Client: What stands out at this site?

Consultant: An arginine on a target strand, offering both backbone and positive charge to a partner. The target is an archaeal asymmetrical bis(5'-nucleosyl)-tetraphosphatase. All structures and outcomes here are computed, and no experiment supports them.

Client: The target sequence is: MVDERSAGAVVFIMSSNGSGKPEYLLLHYTAGHWDFPKGNIEAGETEKEAAAREIREETGIADVEFVEGFRQIISYRYRKARRLVNKEVVLFLARTKTRDVTISHEHIGFAWKDYDEAMKQLTYKNAKSLLEAAAQFMMKKEKQQAA

The starting 71-residue minibinder is: QFLTEEQKQEIRDILNRYAKSGEIILKDLEFIDLGKSEIVEITIITKSGKEVNYPLPGFTEEDIKIVLAED

Predicted structure:
């Protein structure tokens, strides 16, 4: 049974340094961990509506374009009072052209990092696995389009 | 907030005991310093083959019993 559901995205921007490689947006949460932007899905929202809203609220980024076909679920259990709560986070892949970030009160910092540096910075193994899946998905899509 | 070394060892002992008995497979165990607090991240495979991830502020005998009962 899923007790809580959130939505968010791996948000990326293409490097302006001419490398052509993506940089990924990581948020430093007040609890101390580094993760992707995400938050609770509200009544009446689709998953993508919630993801876009949470990205805008947490980062100020309003121009996200979701990459078609990428949808991943991170599941984990955490303690709330004396119970273990099942949480699902639905994560999309979102392109932006906006590098400027205004973080919310939920966060103490942010960073744009390439794949290798993002893999080092992310706190949880599930977030690292998600980033790997996102990067592989983008390479696969580039290959299909080049053909 | 932070786990003592004694508490960390108790967590390892619980998980290792249930892994040795064959009730779980302990896939991963990591203590993570978040700056103002510490957590343990545990990944278990249950007898039914379900992989479950637990980022928790601690872990007790009661927790593993809940894990097994829900399997």
């Amino acid at each position: 049974m899923v007790d809580e559901r959130s939505a968010g995205a791996v948000v990326f921007i293409m490097s302006s340094n001419g490398s052509g490689k993506p940089e990924y947006l990581l948020l430093h949460y007040t609890a101390g961990h580094w993760d992707f932007p995400k938050g609770n899905i509200e009544a009446g929202e689709t998953e993508k509506e919630a993801a876009a809203r949470e990205i805008r609220e947490e980062t100020g980024i309003a121009d996200v374009e979701f990459v078609e076909g990428f949808r991943q679920i991170i599941s984990y259990r955490y303690r709330k009072a004396r119970r273990l709560v099942n949480k699902e986070v639905v994560l999309f892949l979102a392109r932006t052209k906006t590098r400027d970030v205004t973080i919310s009160h939920e966060h103490i910092g942010f960073a744009w990092k390439d794949y290798d540096e993002a893999m080092k910075q992310l706190t949880y193994k599930n977030a690292k696995s998600l980033l790997e899946a996102a990067a592989q998905f983008m390479m696969k899509k580039e290959k299909q389009q080049a053909a | 907030q932070f786990l003592t070394e004694e508490q960390k060892q108790e967590i390892r002992d619980i998980l290792n005991r249930y892994a040795k008995s064959g009730e779980i497979i302990l896939k991963d165990l990591e203590f993570i310093d978040l700056g103002k607090s510490e957590i343990v991240e545990i990944t278990i495979i249950t007898k039914s083959g379900k992989e479950v991830n637990y980022p928790l502020p601690g872990f007790t005998e009661e927790d593993i019993k809940i894990v097994l009962a829900e399997d």

How do they meet?

Consultant: That arginine is Arg77. The binder's third strand hydrogen-bonds to its backbone, while the binder's second helix brings acids to target Arg77 and Arg79. Binder strands one and two rest against target Thr123, Tyr124 and Lys125.

Client: The first trial mutates the binder with Asp28Glu/Glu70Phe. Asp28 forms a salt bridge with target Lys125, and Glu70 with Arg77. What happens?

Consultant: Predicted affinity falls sharply, with no reliable binding pose. Phenylalanine cannot pair with a charge, and the longer glutamate may misplace its own, but either could be responsible.

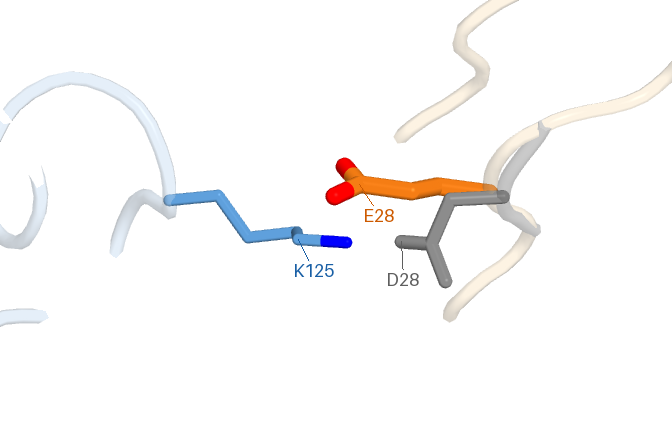
Asp28Glu near target Lys125, overlaid on the earlier pose, with the old side chain gray, the new orange and target residues blue. Here and below, any dashes link polar atoms that lie close in one sampled model; some don't hold up in repeat predictions, and the text doesn't count them.

Client: What about Tyr54Phe? The tyrosine lies against target Arg77.

Consultant: Predicted affinity rises, making this the current lead. The ring keeps Arg77 and also reaches target Leu84, although binder Val52 eases away from Arg77. Shedding the hydroxyl probably suits that greasy neighbor.

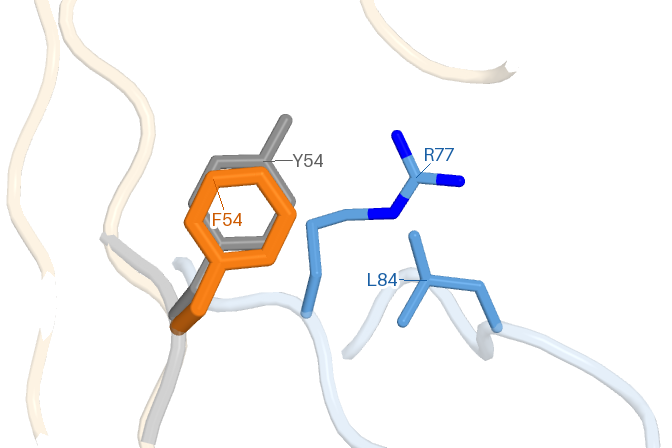
Tyr54Phe with target Arg77 and Leu84.

Client: And Phe59Met/Asp63Ile? Phe59 grazes target Arg79, while Asp63 pairs with its charge.

Consultant: The pair is expected to reduce affinity greatly, and no convincing complex emerges. Losing the salt bridge is a plausible cause, though replacing the ring could also unsettle the binder's loop.

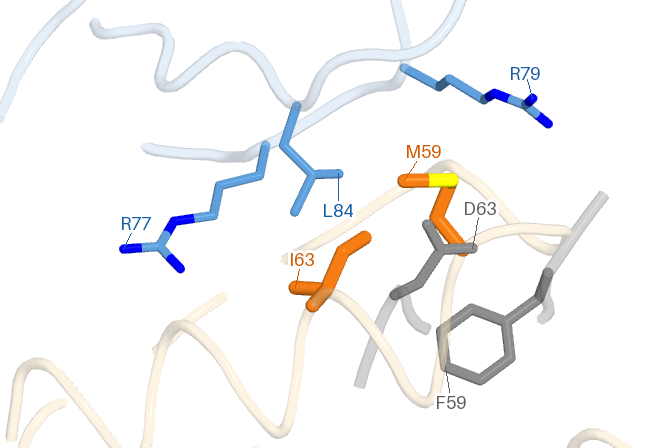
Asp63Ile and Phe59Met with target Arg77, Arg79 and Leu84.

Client: Next is Phe54Ile/Glu70Val. Both old residues meet target Arg77, and Phe54 also touches Leu84.

Consultant: Predicted affinity falls steeply, leaving the pose uncertain. Arg77 would lose a flat ring and an acidic partner together, so their costs cannot be separated.

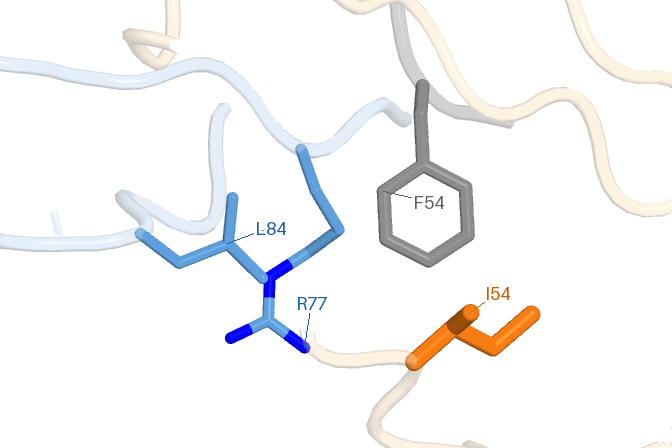
Phe54Ile overlaid on the earlier pose, with target Arg77 and Leu84.

Client: How does Phe54Tyr/Ile66Leu fare? Phe54 presses on target Arg77 and Leu84, which Ile66 only brushes.

Consultant: It is expected to reduce affinity. Leu66 settles against Leu84, Val52 returns to Arg77, and binder Glu62 gains a salt bridge with target Arg82. But Tyr54 loses Leu84, and the restored hydroxyl may outweigh those gains.

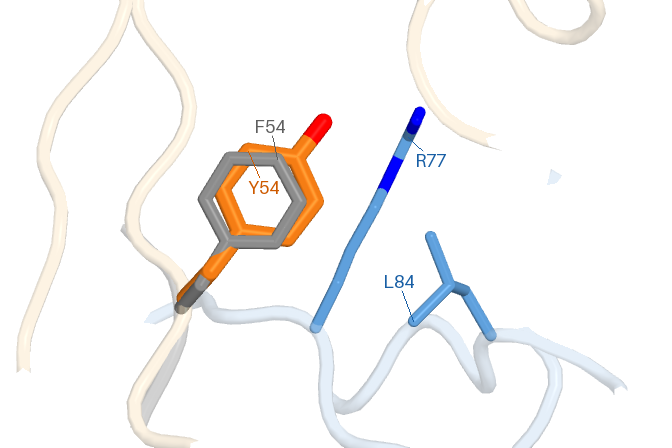
Phe54Tyr beside target Arg77 and Leu84.

Client: Take Leu34Tyr/Glu41Gln. Leu34 sits in a loop against target Gly32 and His33, and Glu41 leans on Tyr124.

Consultant: Predicted affinity falls a long way, without a dependable pose. Tyrosine may be too bulky there, or neutralizing Glu41 may weaken attraction to this basic site.

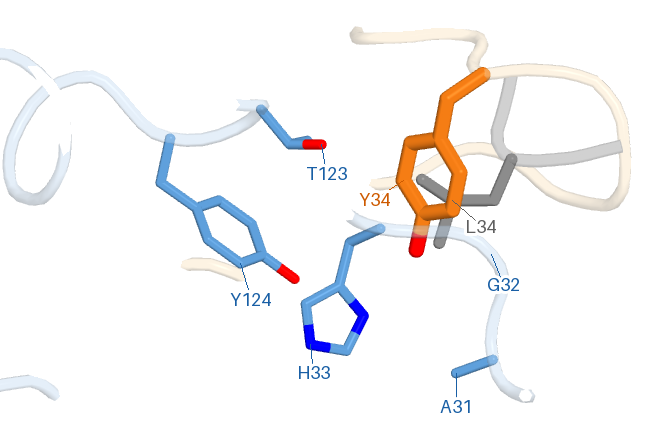
Leu34Tyr with target Ala31, Gly32, His33, Thr123 and Tyr124.

Client: What of Ile39Lys/Glu70Arg? Ile39 rests on target Tyr124, and Glu70 pairs with Arg77.

Consultant: A large fall in predicted affinity follows, and the binder has no clear placement. Arg70 would probably repel Arg77, while Lys39 puts charge into a hydrophobic contact. Phe54 remains the only mutation carried forward.

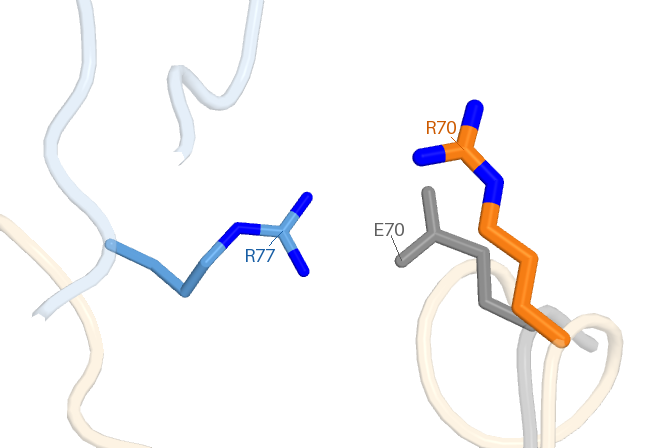
Glu70Arg overlaid on the earlier pose, near target Arg77.

Client: And Ser37Arg, where a loop serine skims target Ala31?

Consultant: Predicted affinity is essentially unchanged, so Ser37 stays. Arginine also just skims Ala31, and binder Ile32 slips off target Tyr124. The position seems peripheral.

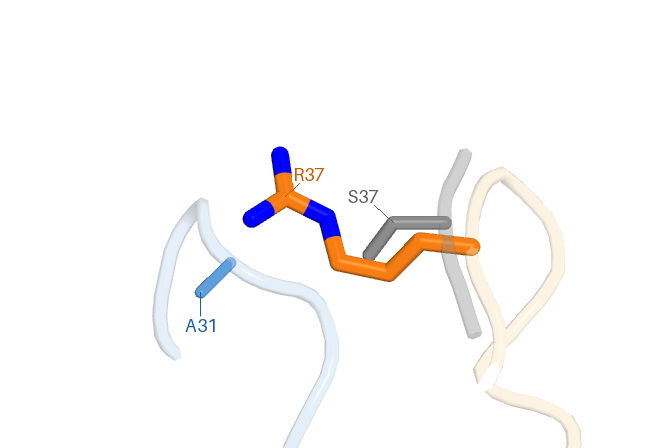
Ser37Arg beside target Ala31.

Client: Now Val52Asp/Pro55Gln, on the third strand. Val52 hardly reaches target Arg77, and Pro55 lies against Tyr76 and Tyr124.

Consultant: Predicted affinity rises substantially, and both mutations join Phe54 in the current lead. Asp52 forms a salt bridge with Arg77. Gln55 keeps both tyrosines and hydrogen-bonds backbone to backbone with Arg77, plausibly using the amide hydrogen that proline lacks. Binder Glu41 also bonds to the target's Lys125 backbone, while binder Ile66 and Val67 settle onto target Leu84 and Arg77 respectively. Neither mutation can take sole credit.

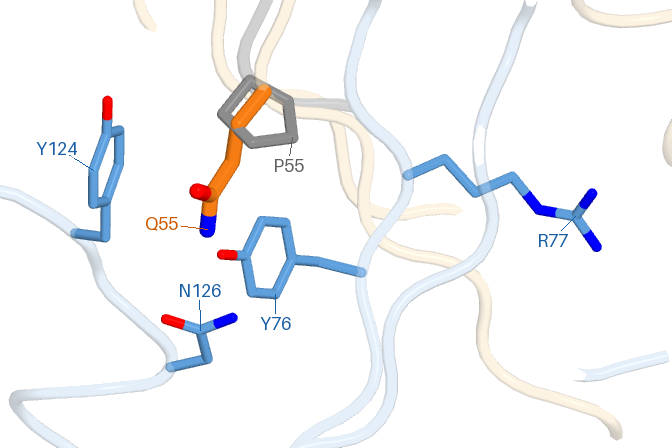
Pro55Gln with target Tyr76, Arg77, Tyr124 and Asn126.

Client: What does Gln55Asp do, given glutamine's contacts with those tyrosines and the target's Arg77 backbone?

Consultant: It is expected to reduce affinity. Those contacts persist and binder Asn53 gains a bond to the target's Ser75 backbone, but binder Ile32 loses Tyr124. A short, charged side chain may sit less comfortably between aromatic rings.

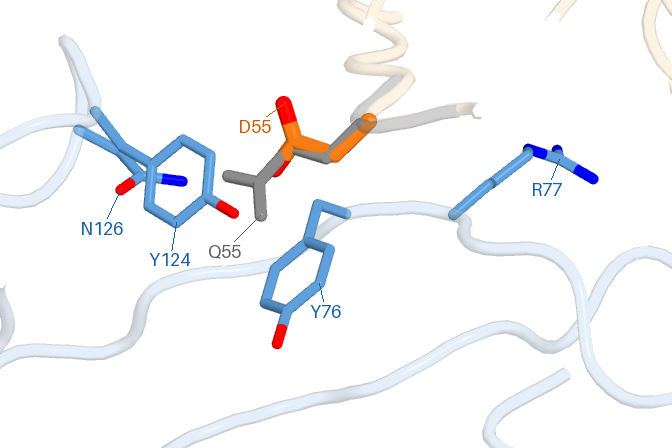
Gln55Asp with target Tyr76, Arg77, Tyr124 and Asn126.

Client: Consider Lys20Asp/Glu30Arg, in the first helix and first strand. Neither old residue touches the target consistently.

Consultant: Predicted affinity falls drastically, and no trustworthy pose remains. Direct contacts don't explain this; the charge reversals might disturb the binder's fold or its attraction to the site.

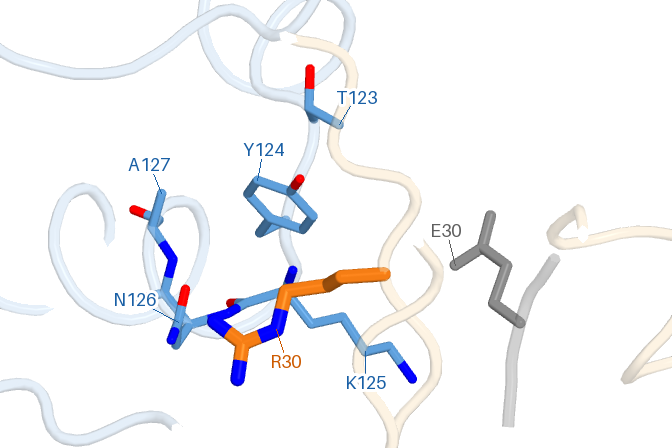
Glu30Arg overlaid on the earlier pose, with target residues Thr123 through Ala127.

Client: And Ile32Phe/Asp52Glu? Ile32 covers target Thr123 and Tyr124, while Asp52 pairs with Arg77.

Consultant: Here predicted affinity falls, although both replacements keep the same partners. The contacts offer no explanation, but either larger side chain might fit less neatly.

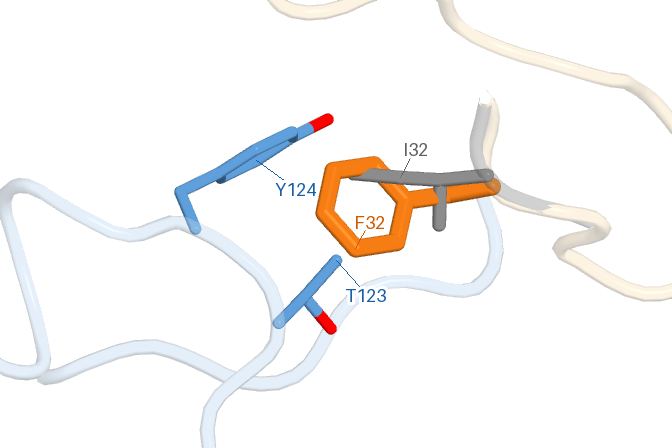
Ile32Phe against target Thr123 and Tyr124.

Client: How about Asp63Tyr/Ile66Tyr in the second helix? Asp63 pairs with target Arg79, and Ile66 touches Leu84.

Consultant: That is expected to reduce affinity severely, with the binding mode unresolved. It removes a salt bridge and adds large rings that could crowd the interface.

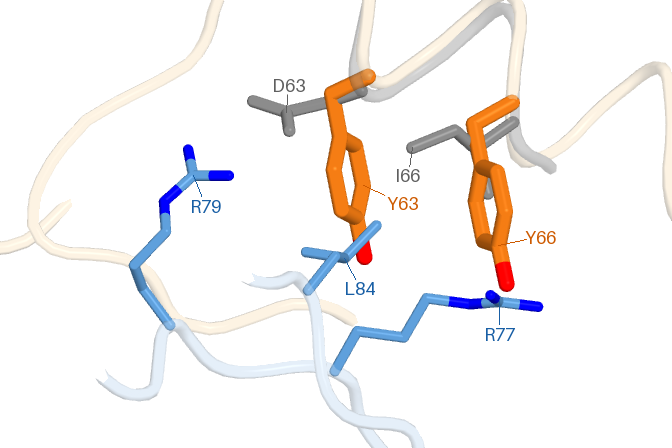
Asp63Tyr and Ile66Tyr overlaid on the earlier pose, with target Arg77, Arg79 and Leu84.

Client: What about Phe54Tyr alone? In the current lead, the ring lies on target Arg77.

Consultant: Predicted affinity falls. Tyrosine keeps Arg77, but binder Ile66 loses target Leu84. This isolates the hydroxyl and supports the idea that it disturbs hydrophobic packing nearby.

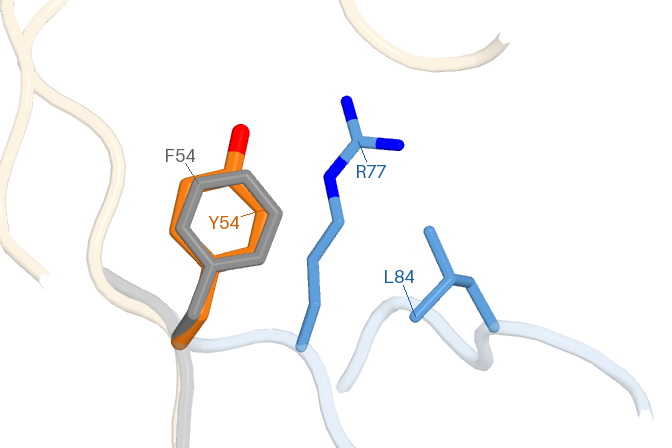
Phe54Tyr with target Arg77 and Leu84.

Client: And Leu34Ser, replacing the leucine against target Gly32 and His33?

Consultant: Expect a large fall in predicted affinity. Serine only brushes target Ala31, Gly32 and Thr123, and binder Ile32 loses Thr123. Leucine probably fills this corner and steadies its neighbor.

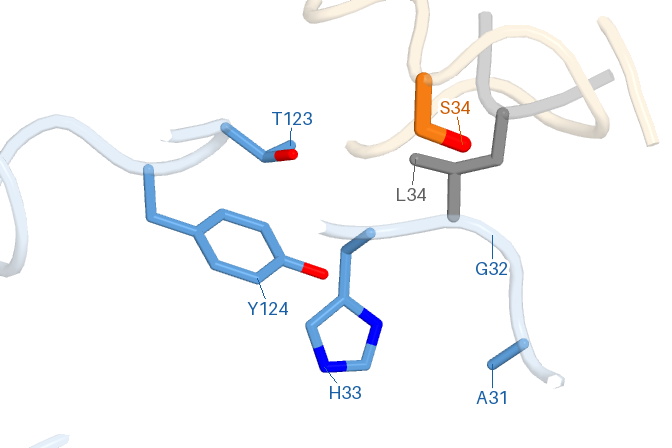
Leu34Ser with target Ala31, Gly32, His33, Thr123 and Tyr124.

Client: What happens with Asp28Pro/Phe54Leu? Asp28 pairs with target Lys125, and Phe54 rests on Arg77.

Consultant: Predicted affinity falls heavily, with no credible pose. Proline removes the charge and may distort the strand, while leucine lacks a flat face for arginine. Either could matter.

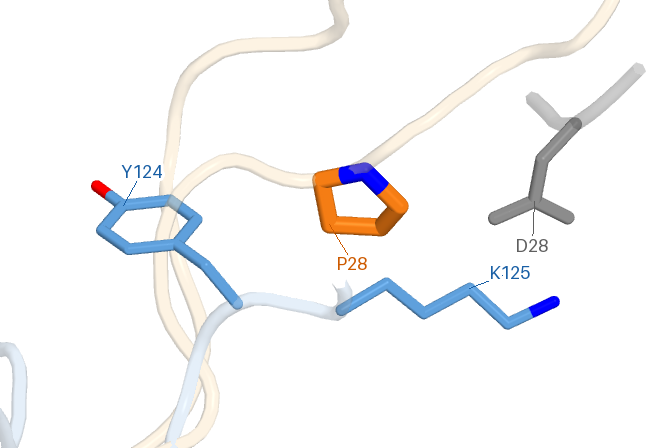
Asp28Pro overlaid on the earlier pose, near target Tyr124 and Lys125.

Client: And Ile32Val/Gly58Lys? Ile32 contacts target Thr123 and Tyr124, and the Gly58 backbone hydrogen-bonds to Arg79.

Consultant: Together they are expected to reduce affinity. Val32 loses Tyr124 and scarcely reaches Thr123. Lys58 keeps the backbone bond but brings positive charge near Arg79, so both may contribute.

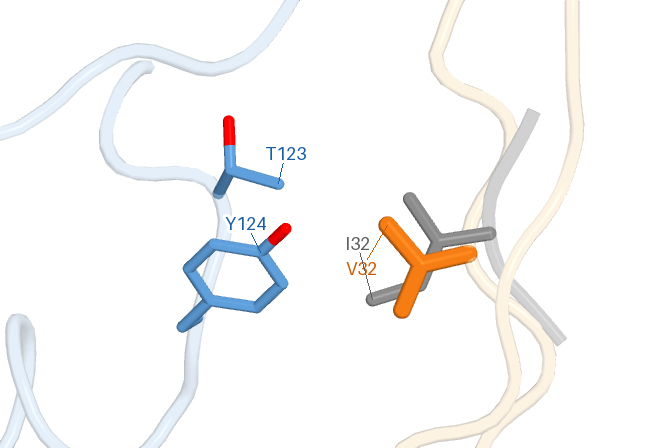
Ile32Val beside target Thr123 and Tyr124.

Client: What about Asp28Ala, at the salt bridge to target Lys125?

Consultant: Predicted affinity falls dramatically, and the pose becomes unreliable. With nothing else changed, Asp28 itself evidently matters, probably through that salt bridge. The earlier glutamate variant hints that length counts too, but it carried another mutation.

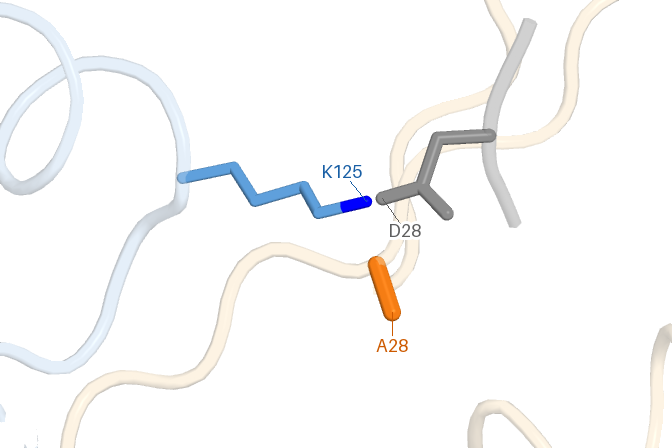
Asp28Ala overlaid on the earlier pose, near target Lys125.

Client: Which design is best overall?

Consultant: The one carrying Val52Asp/Tyr54Phe/Pro55Gln, with a confidently modelled interface and predicted affinity far above the start: QFLTEEQKQEIRDILNRYAKSGEIILKDLEFIDLGKSEIVEITIITKSGKEDNFQLPGFTEEDIKIVLAED

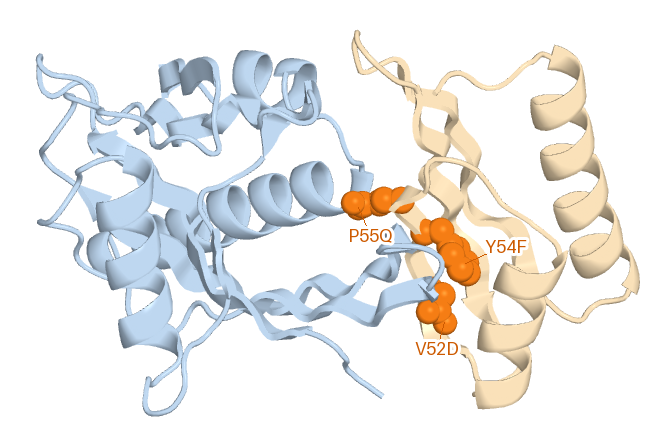
The whole final complex, with the target pale blue, the binder pale orange and side chains that differ from the start as orange spheres.

Client: So what does this target want from a binder?

Consultant: The predictions favor a strand that pairs with the target's Arg77 backbone through binder positions 53 and 55, with acids facing the basic residues: Asp28 for target Lys125, Asp52 and Glu70 for Arg77, and Asp63 for Arg79. Of these acids, only Asp28 is tested alone.

They also favor snug packing. That means phenylalanine at binder position 54 against Arg77, neutral glutamine at 55 against target Tyr76 and Tyr124, and leucine at 34 against target Gly32 and His33. Binder Ile32 and Ile39 cover target Tyr124, while Leu56 and Ile66 cover target Leu84.

They disfavor a hydroxyl on the ring at 54, aspartate at 55, serine at 34 and alanine at 28. Combined mutations also caution against removing or reversing the acids and resizing Ile32, though there the individual blame is uncertain.